User: The target is septation protein SpoVG from the Bacteroidota/Chlorobiota group: MRVLNMKKFSGSNHLRAFFDVETTEEITIKGFKIADGKNGLFIAPPSDQDKNDKKKYWDKVKMPRELKEKLTTMALAEYEKLSG

The starting design is a 73-residue minibinder: NSNPPDYPSPYEIALEMIRNLRRMARRAFRRGRISRRQKRRMLATLSELERAADHGPTPPDFFRLSRIYDALQ

A model of the two together, with the target as the first chain:
Amino acid sequence: MRVLNMKKFSGSNHLRAFFDVETTEEITIKGFKIADGKNGLFIAPPSDQDKNDKKKYWDKVKMPRELKEKLTTMALAEYEKLSG
Amino acid sequence: NSNPPDYPSPYEIALEMIRNLRRMARRAFRRGRISRRQKRRMLATLSELERAADHGPTPPDFFRLSRIYDALQ
Repeated sequence: MRVLNMKKFSGSNHLRAFFDVETTEEITIKGFKIADGKNGLFIAPPSDQDKNDKKKYWDKVKMPRELKEKLTTMALAEYEKLSG
Repeated sequence: NSNPPDYPSPYEIALEMIRNLRRMARRAFRRGRISRRQKRRMLATLSELERAADHGPTPPDFFRLSRIYDALQ
């Protein structure tokens, strides 16, 4: 599993970067995010807006806790390598 | 979604950025940092991005918003 195409951006108090994930099956999942919450940085999967309520949104990708923790460690390491 | 409870949606985050960028563009014009034409183009782009966020299931274009932010720093 690899983190790809990490791109930082500015102007948001919430979103810090976008990145893609290549799985061990060589599937590339685009549009993961690094976001900033009350307890610090976290990763968020790609999502869609709800058809009826734009304040609701749905994860397009679900991951077991162990895999999410591993991906979080990898993604935050890549994020820190980029100049701030 | 798997985010922390009550974390704002991508739509809500984009609208917050757009509101802030409108204020920043108007202020930059008043302070003489950008021309009236530059201000009008930025506001037009922000309106286009707001309409796109309102109309589609696609994610808001955060990188275009970020570029406007950088231009106003």

How does it sit?

Reply: The binder's opening loop lies along target F42, Y57 and D59, with binder Y7 reaching target H14 and D36. Helix 1 meets target H14, K54 and K55, the end of helix 2 approaches target Q49, and helix 3 covers target F9, S10 and F18. These structures and every shift in binding are computed, not measured.

User: The first step is D70N. Binder D70 hydrogen-bonds to target S10. Should it go into affinity maturation?

Reply: Yes, predicted binding improves, so this becomes the parent. N70 only grazes S10, while binder E12 gains a salt bridge to target K55. Removing a negative charge may suit this lysine-rich target.

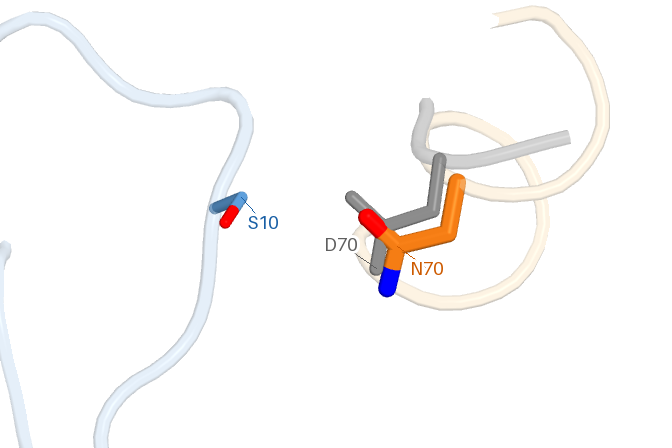
D70N beside target S10, with the old side chain gray, the new one orange and target residues blue. The close-ups each come from a single predicted structure, whose polar contacts are dashed; the text counts only contacts that most of the models share.

User: Binder M17 rests against target G11 and S12. Tell me what M17L does to affinity.

Reply: It lowers predicted affinity, so M17 stays. Leucine touches target F9 and G11 instead, and binder E16 loses hydrogen bonds to target N13 and H14. Flexible methionine may fit this loop better than a branched side chain.

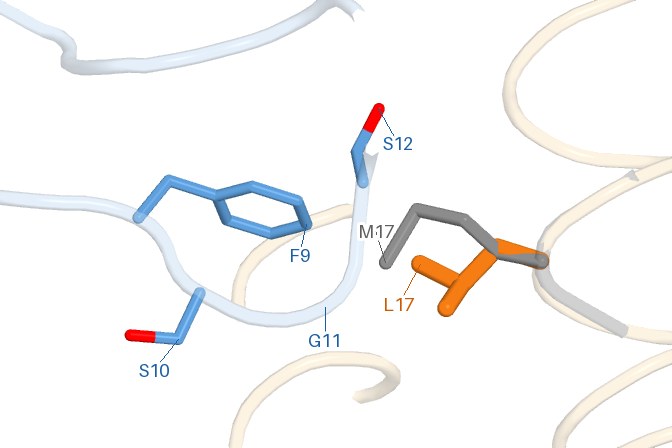
M17L with target F9, S10, G11 and S12.

User: Binder S2 hydrogen-bonds to target D59, S9 touches target K55 and Y57, and S66 meets target F9 and hydrogen-bonds to the S10 backbone. Could S2R, S9D and S66I together strengthen binding?

Reply: No, predicted binding falls sharply, and they are dropped. The model cannot place this variant reliably. Isoleucine lacks serine's hydrogen-bonding hydroxyl, but no single change can be blamed.

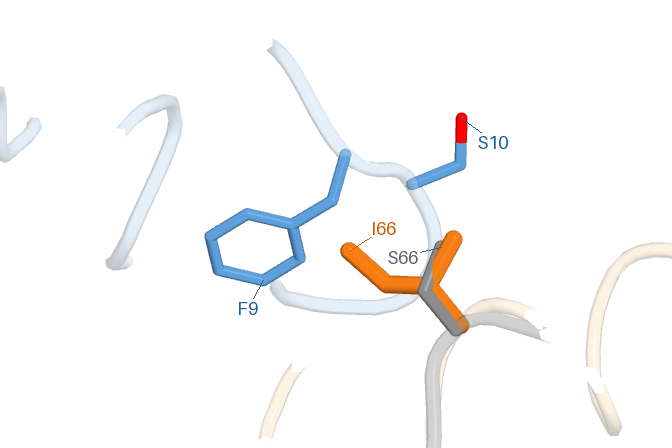
S66I, overlaid on the parent's pose, with target F9 and S10.

User: Binder M24 and D61 have no lasting target contact, and Y69 lies against target S10 and G11. Does combining M24R, D61E and Y69H improve binding?

Reply: Yes, greatly in the prediction, making this the new parent. H69 keeps the same partners, R24 and E61 stay off the target, and binder P59 now meets target F18. Helix 3 may sit better, though the contacts don't reveal which change matters.

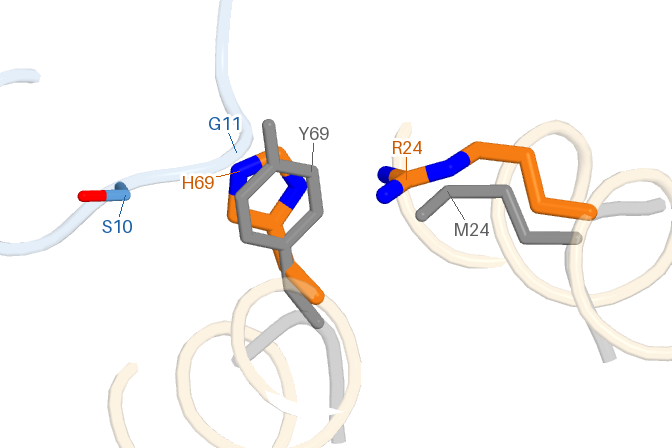
Y69H and M24R, with target S10 and G11.

User: Binder P4 leans on target F42. Is P4N expected to enhance or reduce affinity?

Reply: It is expected to reduce it, so proline stays. Asparagine hardly reaches F42, and binder S2 and Y7 lose hydrogen bonds to target D59 and D36. Proline probably both covers the aromatic ring and stiffens the loop.

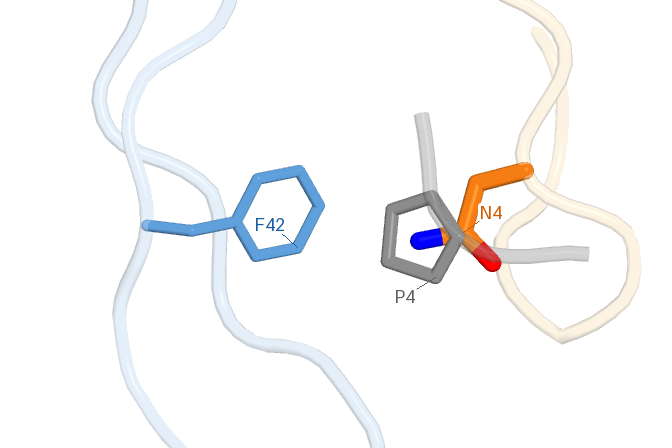
P4N beside target F42.

User: Binder E12 touches target K55. Should E12H go into the maturation round?

Reply: It's optional: predicted binding holds level, and the parent stands. Histidine touches target K54 and K55 and hydrogen-bonds to the K54 backbone, but binder Y11 loses target Y57. Gains and losses may cancel.

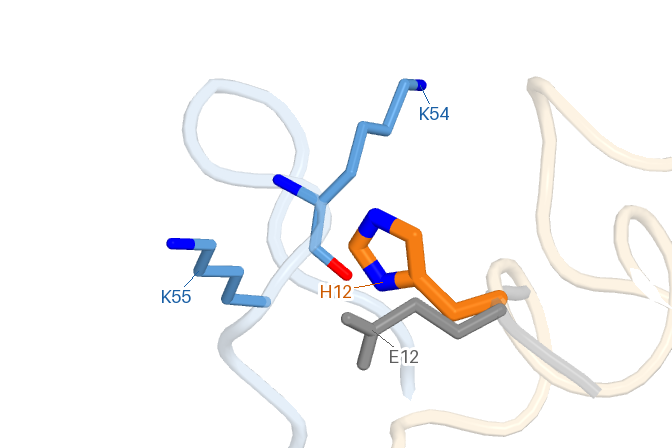
E12H with target K54 and K55.

User: And what does E12Y, at that same contact with target K55, do to affinity?

Reply: Predicted affinity is about unchanged, so E12 remains. Tyrosine also lies against both lysines, suggesting that this position needs no negative charge.

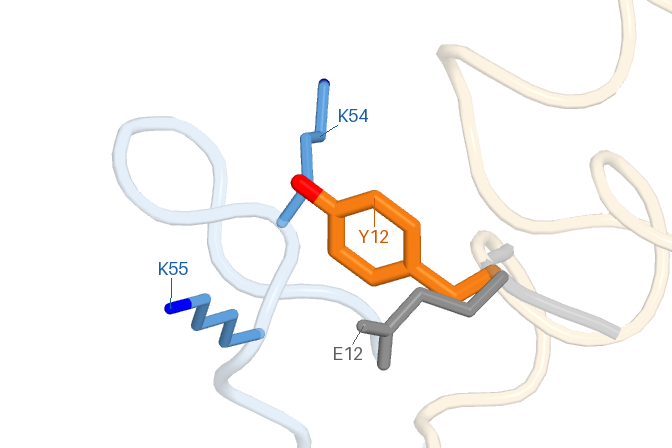
E12Y with target K54 and K55.

User: Binder F62 nestles against target F9, L15 and F18. Could F62V boost binding?

Reply: No, binding likely stays level in the model, and the parent is kept. Valine gives up L15 but still meets both phenylalanines, so a smaller hydrophobic group seems sufficient.

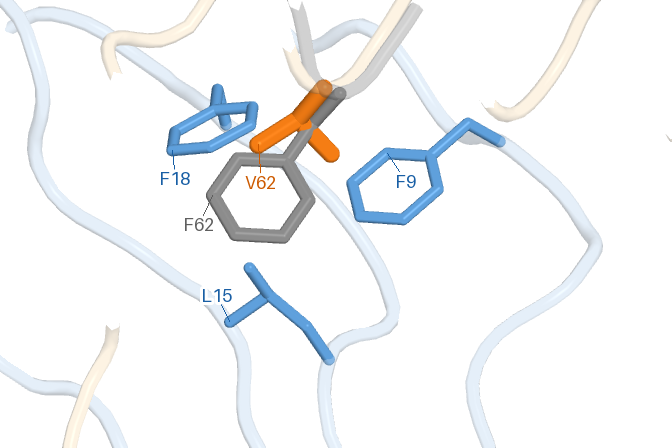
F62V with target F9, L15 and F18.

User: Binder P59 touches target F18. Does P59A improve binding?

Reply: No, it is predicted to be roughly neutral and isn't adopted. Alanine keeps that contact, so a compact nonpolar side chain apparently serves without proline's ring.

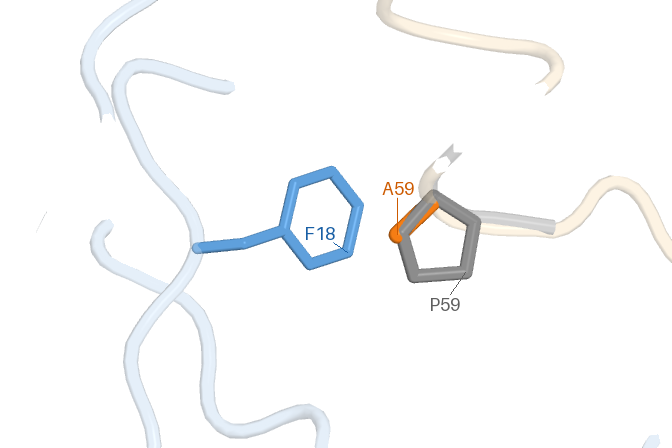
P59A beside target F18.

User: Binder E61 is off the target, H69 touches target S10 and G11, and N70 skims S10. Are E61D, H69Y and N70D together expected to enhance or reduce affinity?

Reply: They are expected to reduce it greatly, and are discarded. These positions' own contacts hardly shift, though binder Y11 loses target Y57. Only M24R now differs from the start, so it seems insufficient alone, and at least one of E61, H69 and N70 matters.

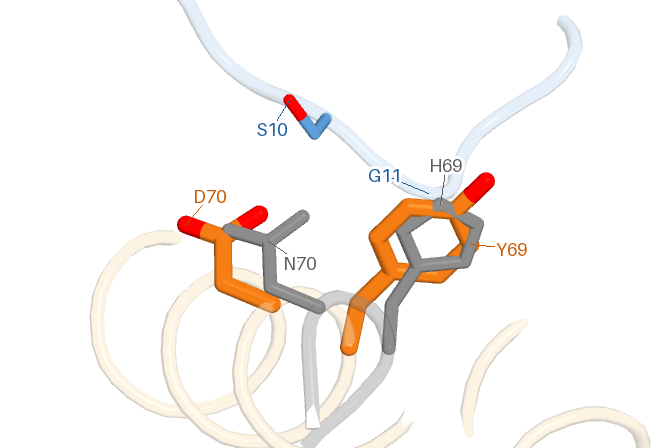
H69Y and N70D with target S10 and G11.

User: Binder N3 only brushes target F42 and A44. Should N3Y go forward?

Reply: It's optional, as predicted binding seems unaffected, and N3 stays. Tyrosine settles against target F42, A44 and Y57, but binder Y11 loses Y57, perhaps offsetting the gain.

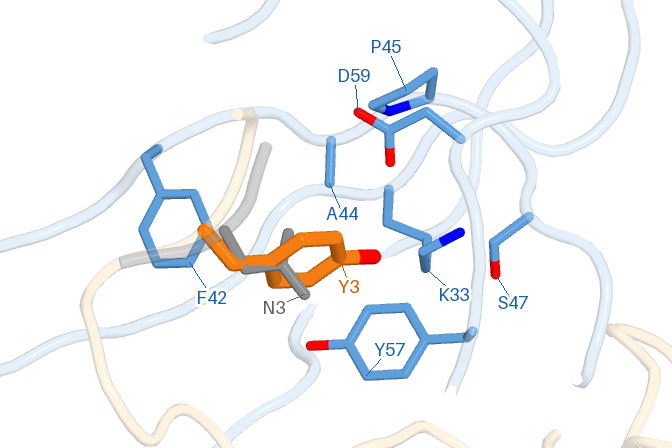
N3Y with target F42, A44, Y57 and nearby residues.

User: Binder P10 touches target Y57, E12 touches target K55, and F63 covers target K7, F9 and F18. What do P10F, E12D and F63M together do to affinity?

Reply: They lower predicted affinity steeply and are set aside. F10 adds target L15 and K33, D12 forms a salt bridge with K55, and M63 loses K7. Binder Y7 also loses its hydrogen bond to target D36. Bulk at position 10 might disturb the loop, but the causes can't be separated.

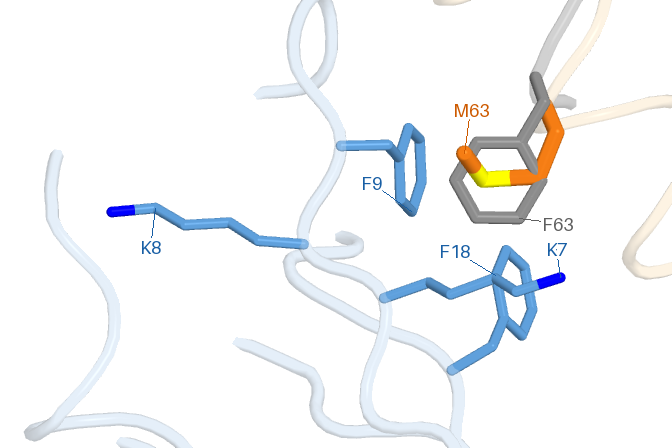
F63M with target K7, K8, F9 and F18.

User: Binder E12 meets target K55, D54 forms a salt bridge with target K54, and F62 touches target F9, L15 and F18. Could E12P, D54E and F62N jointly boost binding?

Reply: No, predicted binding is far weaker, so the parent stands. No dependable bound arrangement emerges. Proline might distort helix 1, and asparagine is a polar match for a hydrophobic patch, but neither is tested alone.

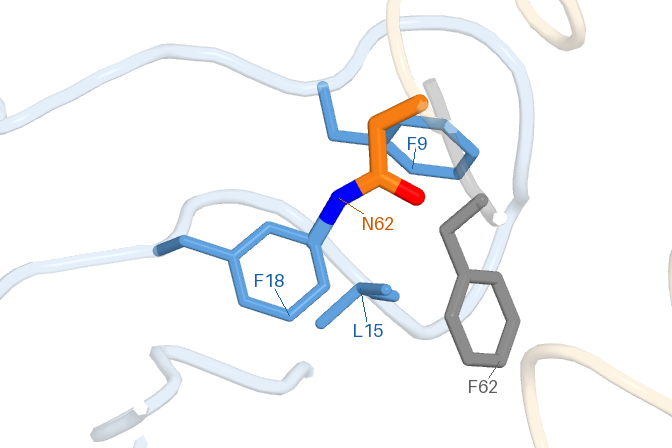
F62N with target F9, L15 and F18.

User: Back to binder P59, against target F18. Does P59W improve binding?

Reply: No, predicted binding worsens, and P59 stays. Tryptophan still touches F18, and binder N70 gains a hydrogen bond to target S10, so the contacts don't explain the loss. Since alanine is tolerated, size may be the problem.

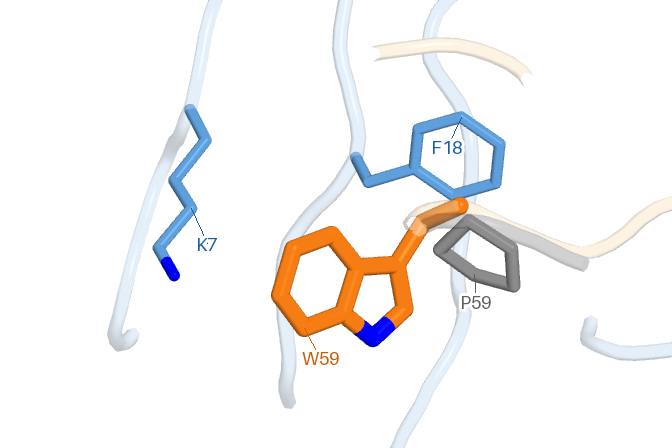
P59W with target K7 and F18.

User: Binder H55 makes glancing contact with target Q49. Is H55N expected to enhance or reduce affinity?

Reply: It is expected to do neither, so the parent is unchanged. Asparagine is just as marginal at Q49, and this side chain probably contributes little.

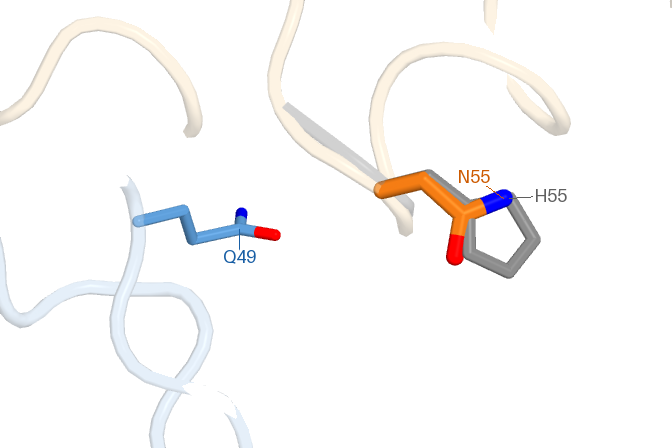
H55N beside target Q49.

User: Binder N1 skims target Y57 and D59. Binder Y7 touches target H14, A35, D36, G37 and F42, hydrogen-bonding to the H14 and D36 backbones. Binder M17 meets target F9, G11 and S12. Should N1V, Y7H and M17H go forward together?

Reply: No, they seem to undermine predicted binding badly. V1 makes no stable contact, H7 keeps the hydrogen bonds but lies against only H14 and F42, and H17 retains just G11. Thinner packing is a plausible cause, though no one change is singled out.

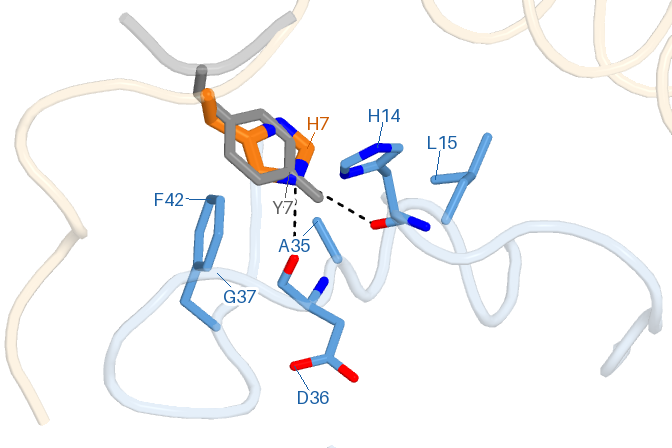
Y7H with target H14, L15, A35, D36, G37 and F42.

User: Binder S2 hydrogen-bonds to target D59, P10 touches target Y57, and L43 has no regular target contact. Tell me what S2N, P10F and L43E together do to affinity.

Reply: They cut predicted affinity sharply and aren't kept. N2 loses the hydrogen bonds to D59, F10 again adds target L15 and K33, and E43 stays off the target. The loop may lose an anchor, or a charge at 43 may unsettle the binder's fold. Both sets containing P10F fare badly, which is suggestive only.

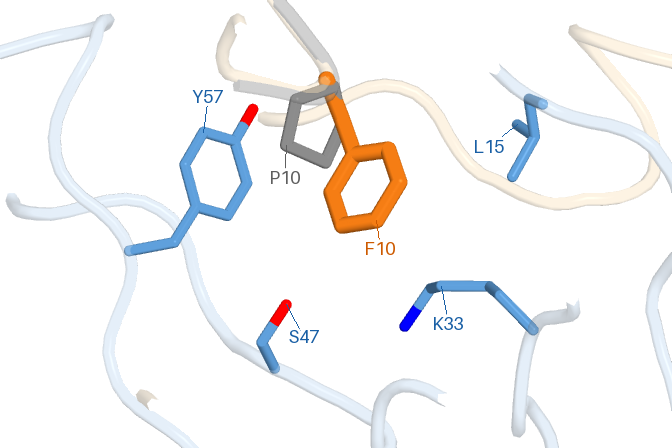
P10F with target L15, K33, S47 and Y57.

User: Binder D54 has that salt bridge to target K54. Could D54S boost binding?

Reply: No, modelled binding stays about level, and D54 remains. Serine still touches K54, while binder E12 picks up a salt bridge to target K55, possibly compensating.

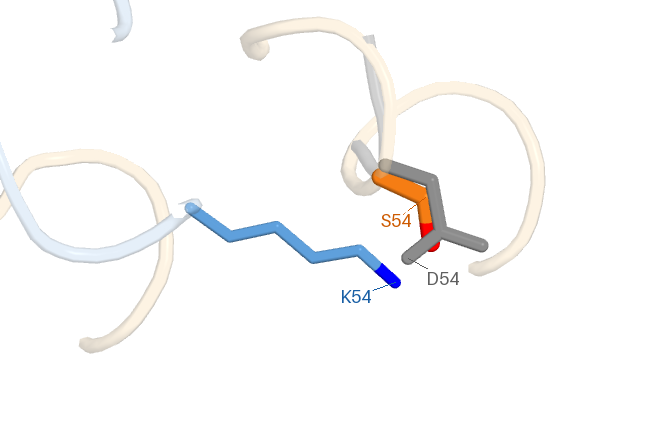
D54S beside target K54.

User: Binder F63 lies against target K7, F9 and F18. Does F63Y improve binding?

Reply: No, the prediction is roughly neutral, so F63 stays. Tyrosine keeps those contacts and adds hydrogen bonds to the K7 and F18 backbones, which may only repay the cost of taking its hydroxyl out of water.

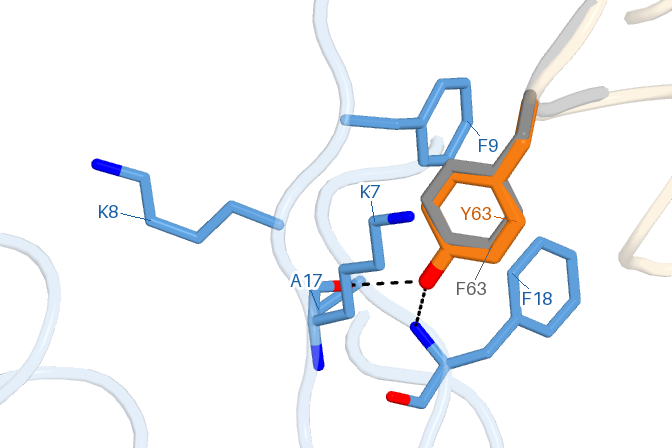
F63Y with target K7, K8, F9, A17 and F18.

User: Which design is best overall, and what does this target want?

Reply: The best carries M24R, D61E, Y69H and D70N, with a confidently modelled interface and far better predicted binding than the start: NSNPPDYPSPYEIALEMIRNLRRRARRAFRRGRISRRQKRRMLATLSELERAADHGPTPPEFFRLSRIHNALQ

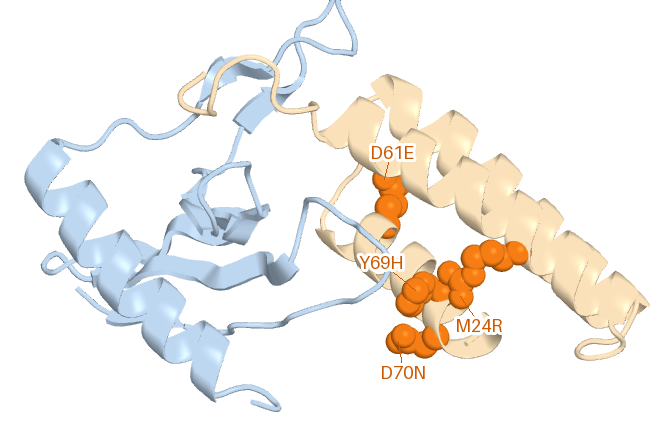
The final complex, with the target pale blue, the binder pale orange and side chains that differ from the start as orange spheres.

The predictions favor keeping two contact regions. In the opening loop and helix 1, that means proline at binder 4 against target F42 and flexible methionine at 17 against the target's F9 to S12 loop. Binder S2 hydrogen-bonding to target D59, Y7 spanning target H14 and D36, and P10 on target Y57 also look worth keeping, though they are only changed in combinations.

On helix 3, the predictions favor nonpolar cover for target F9 and F18: proline or alanine at binder 59, phenylalanine or valine at 62, and phenylalanine or tyrosine at 63. Near target S10 they favor neutral N70, along with H69 as part of its set with R24 and E61, and probably the small, hydrogen-bonding S66.

Binder positions 3, 12, 54 and 55 tolerate the single changes tried. The predictions argue against tryptophan at 59, asparagine at 4 and leucine at 17, and more tentatively against bulk at 10 or a polar residue at 62. Extra contacts alone do not reliably improve predicted binding here.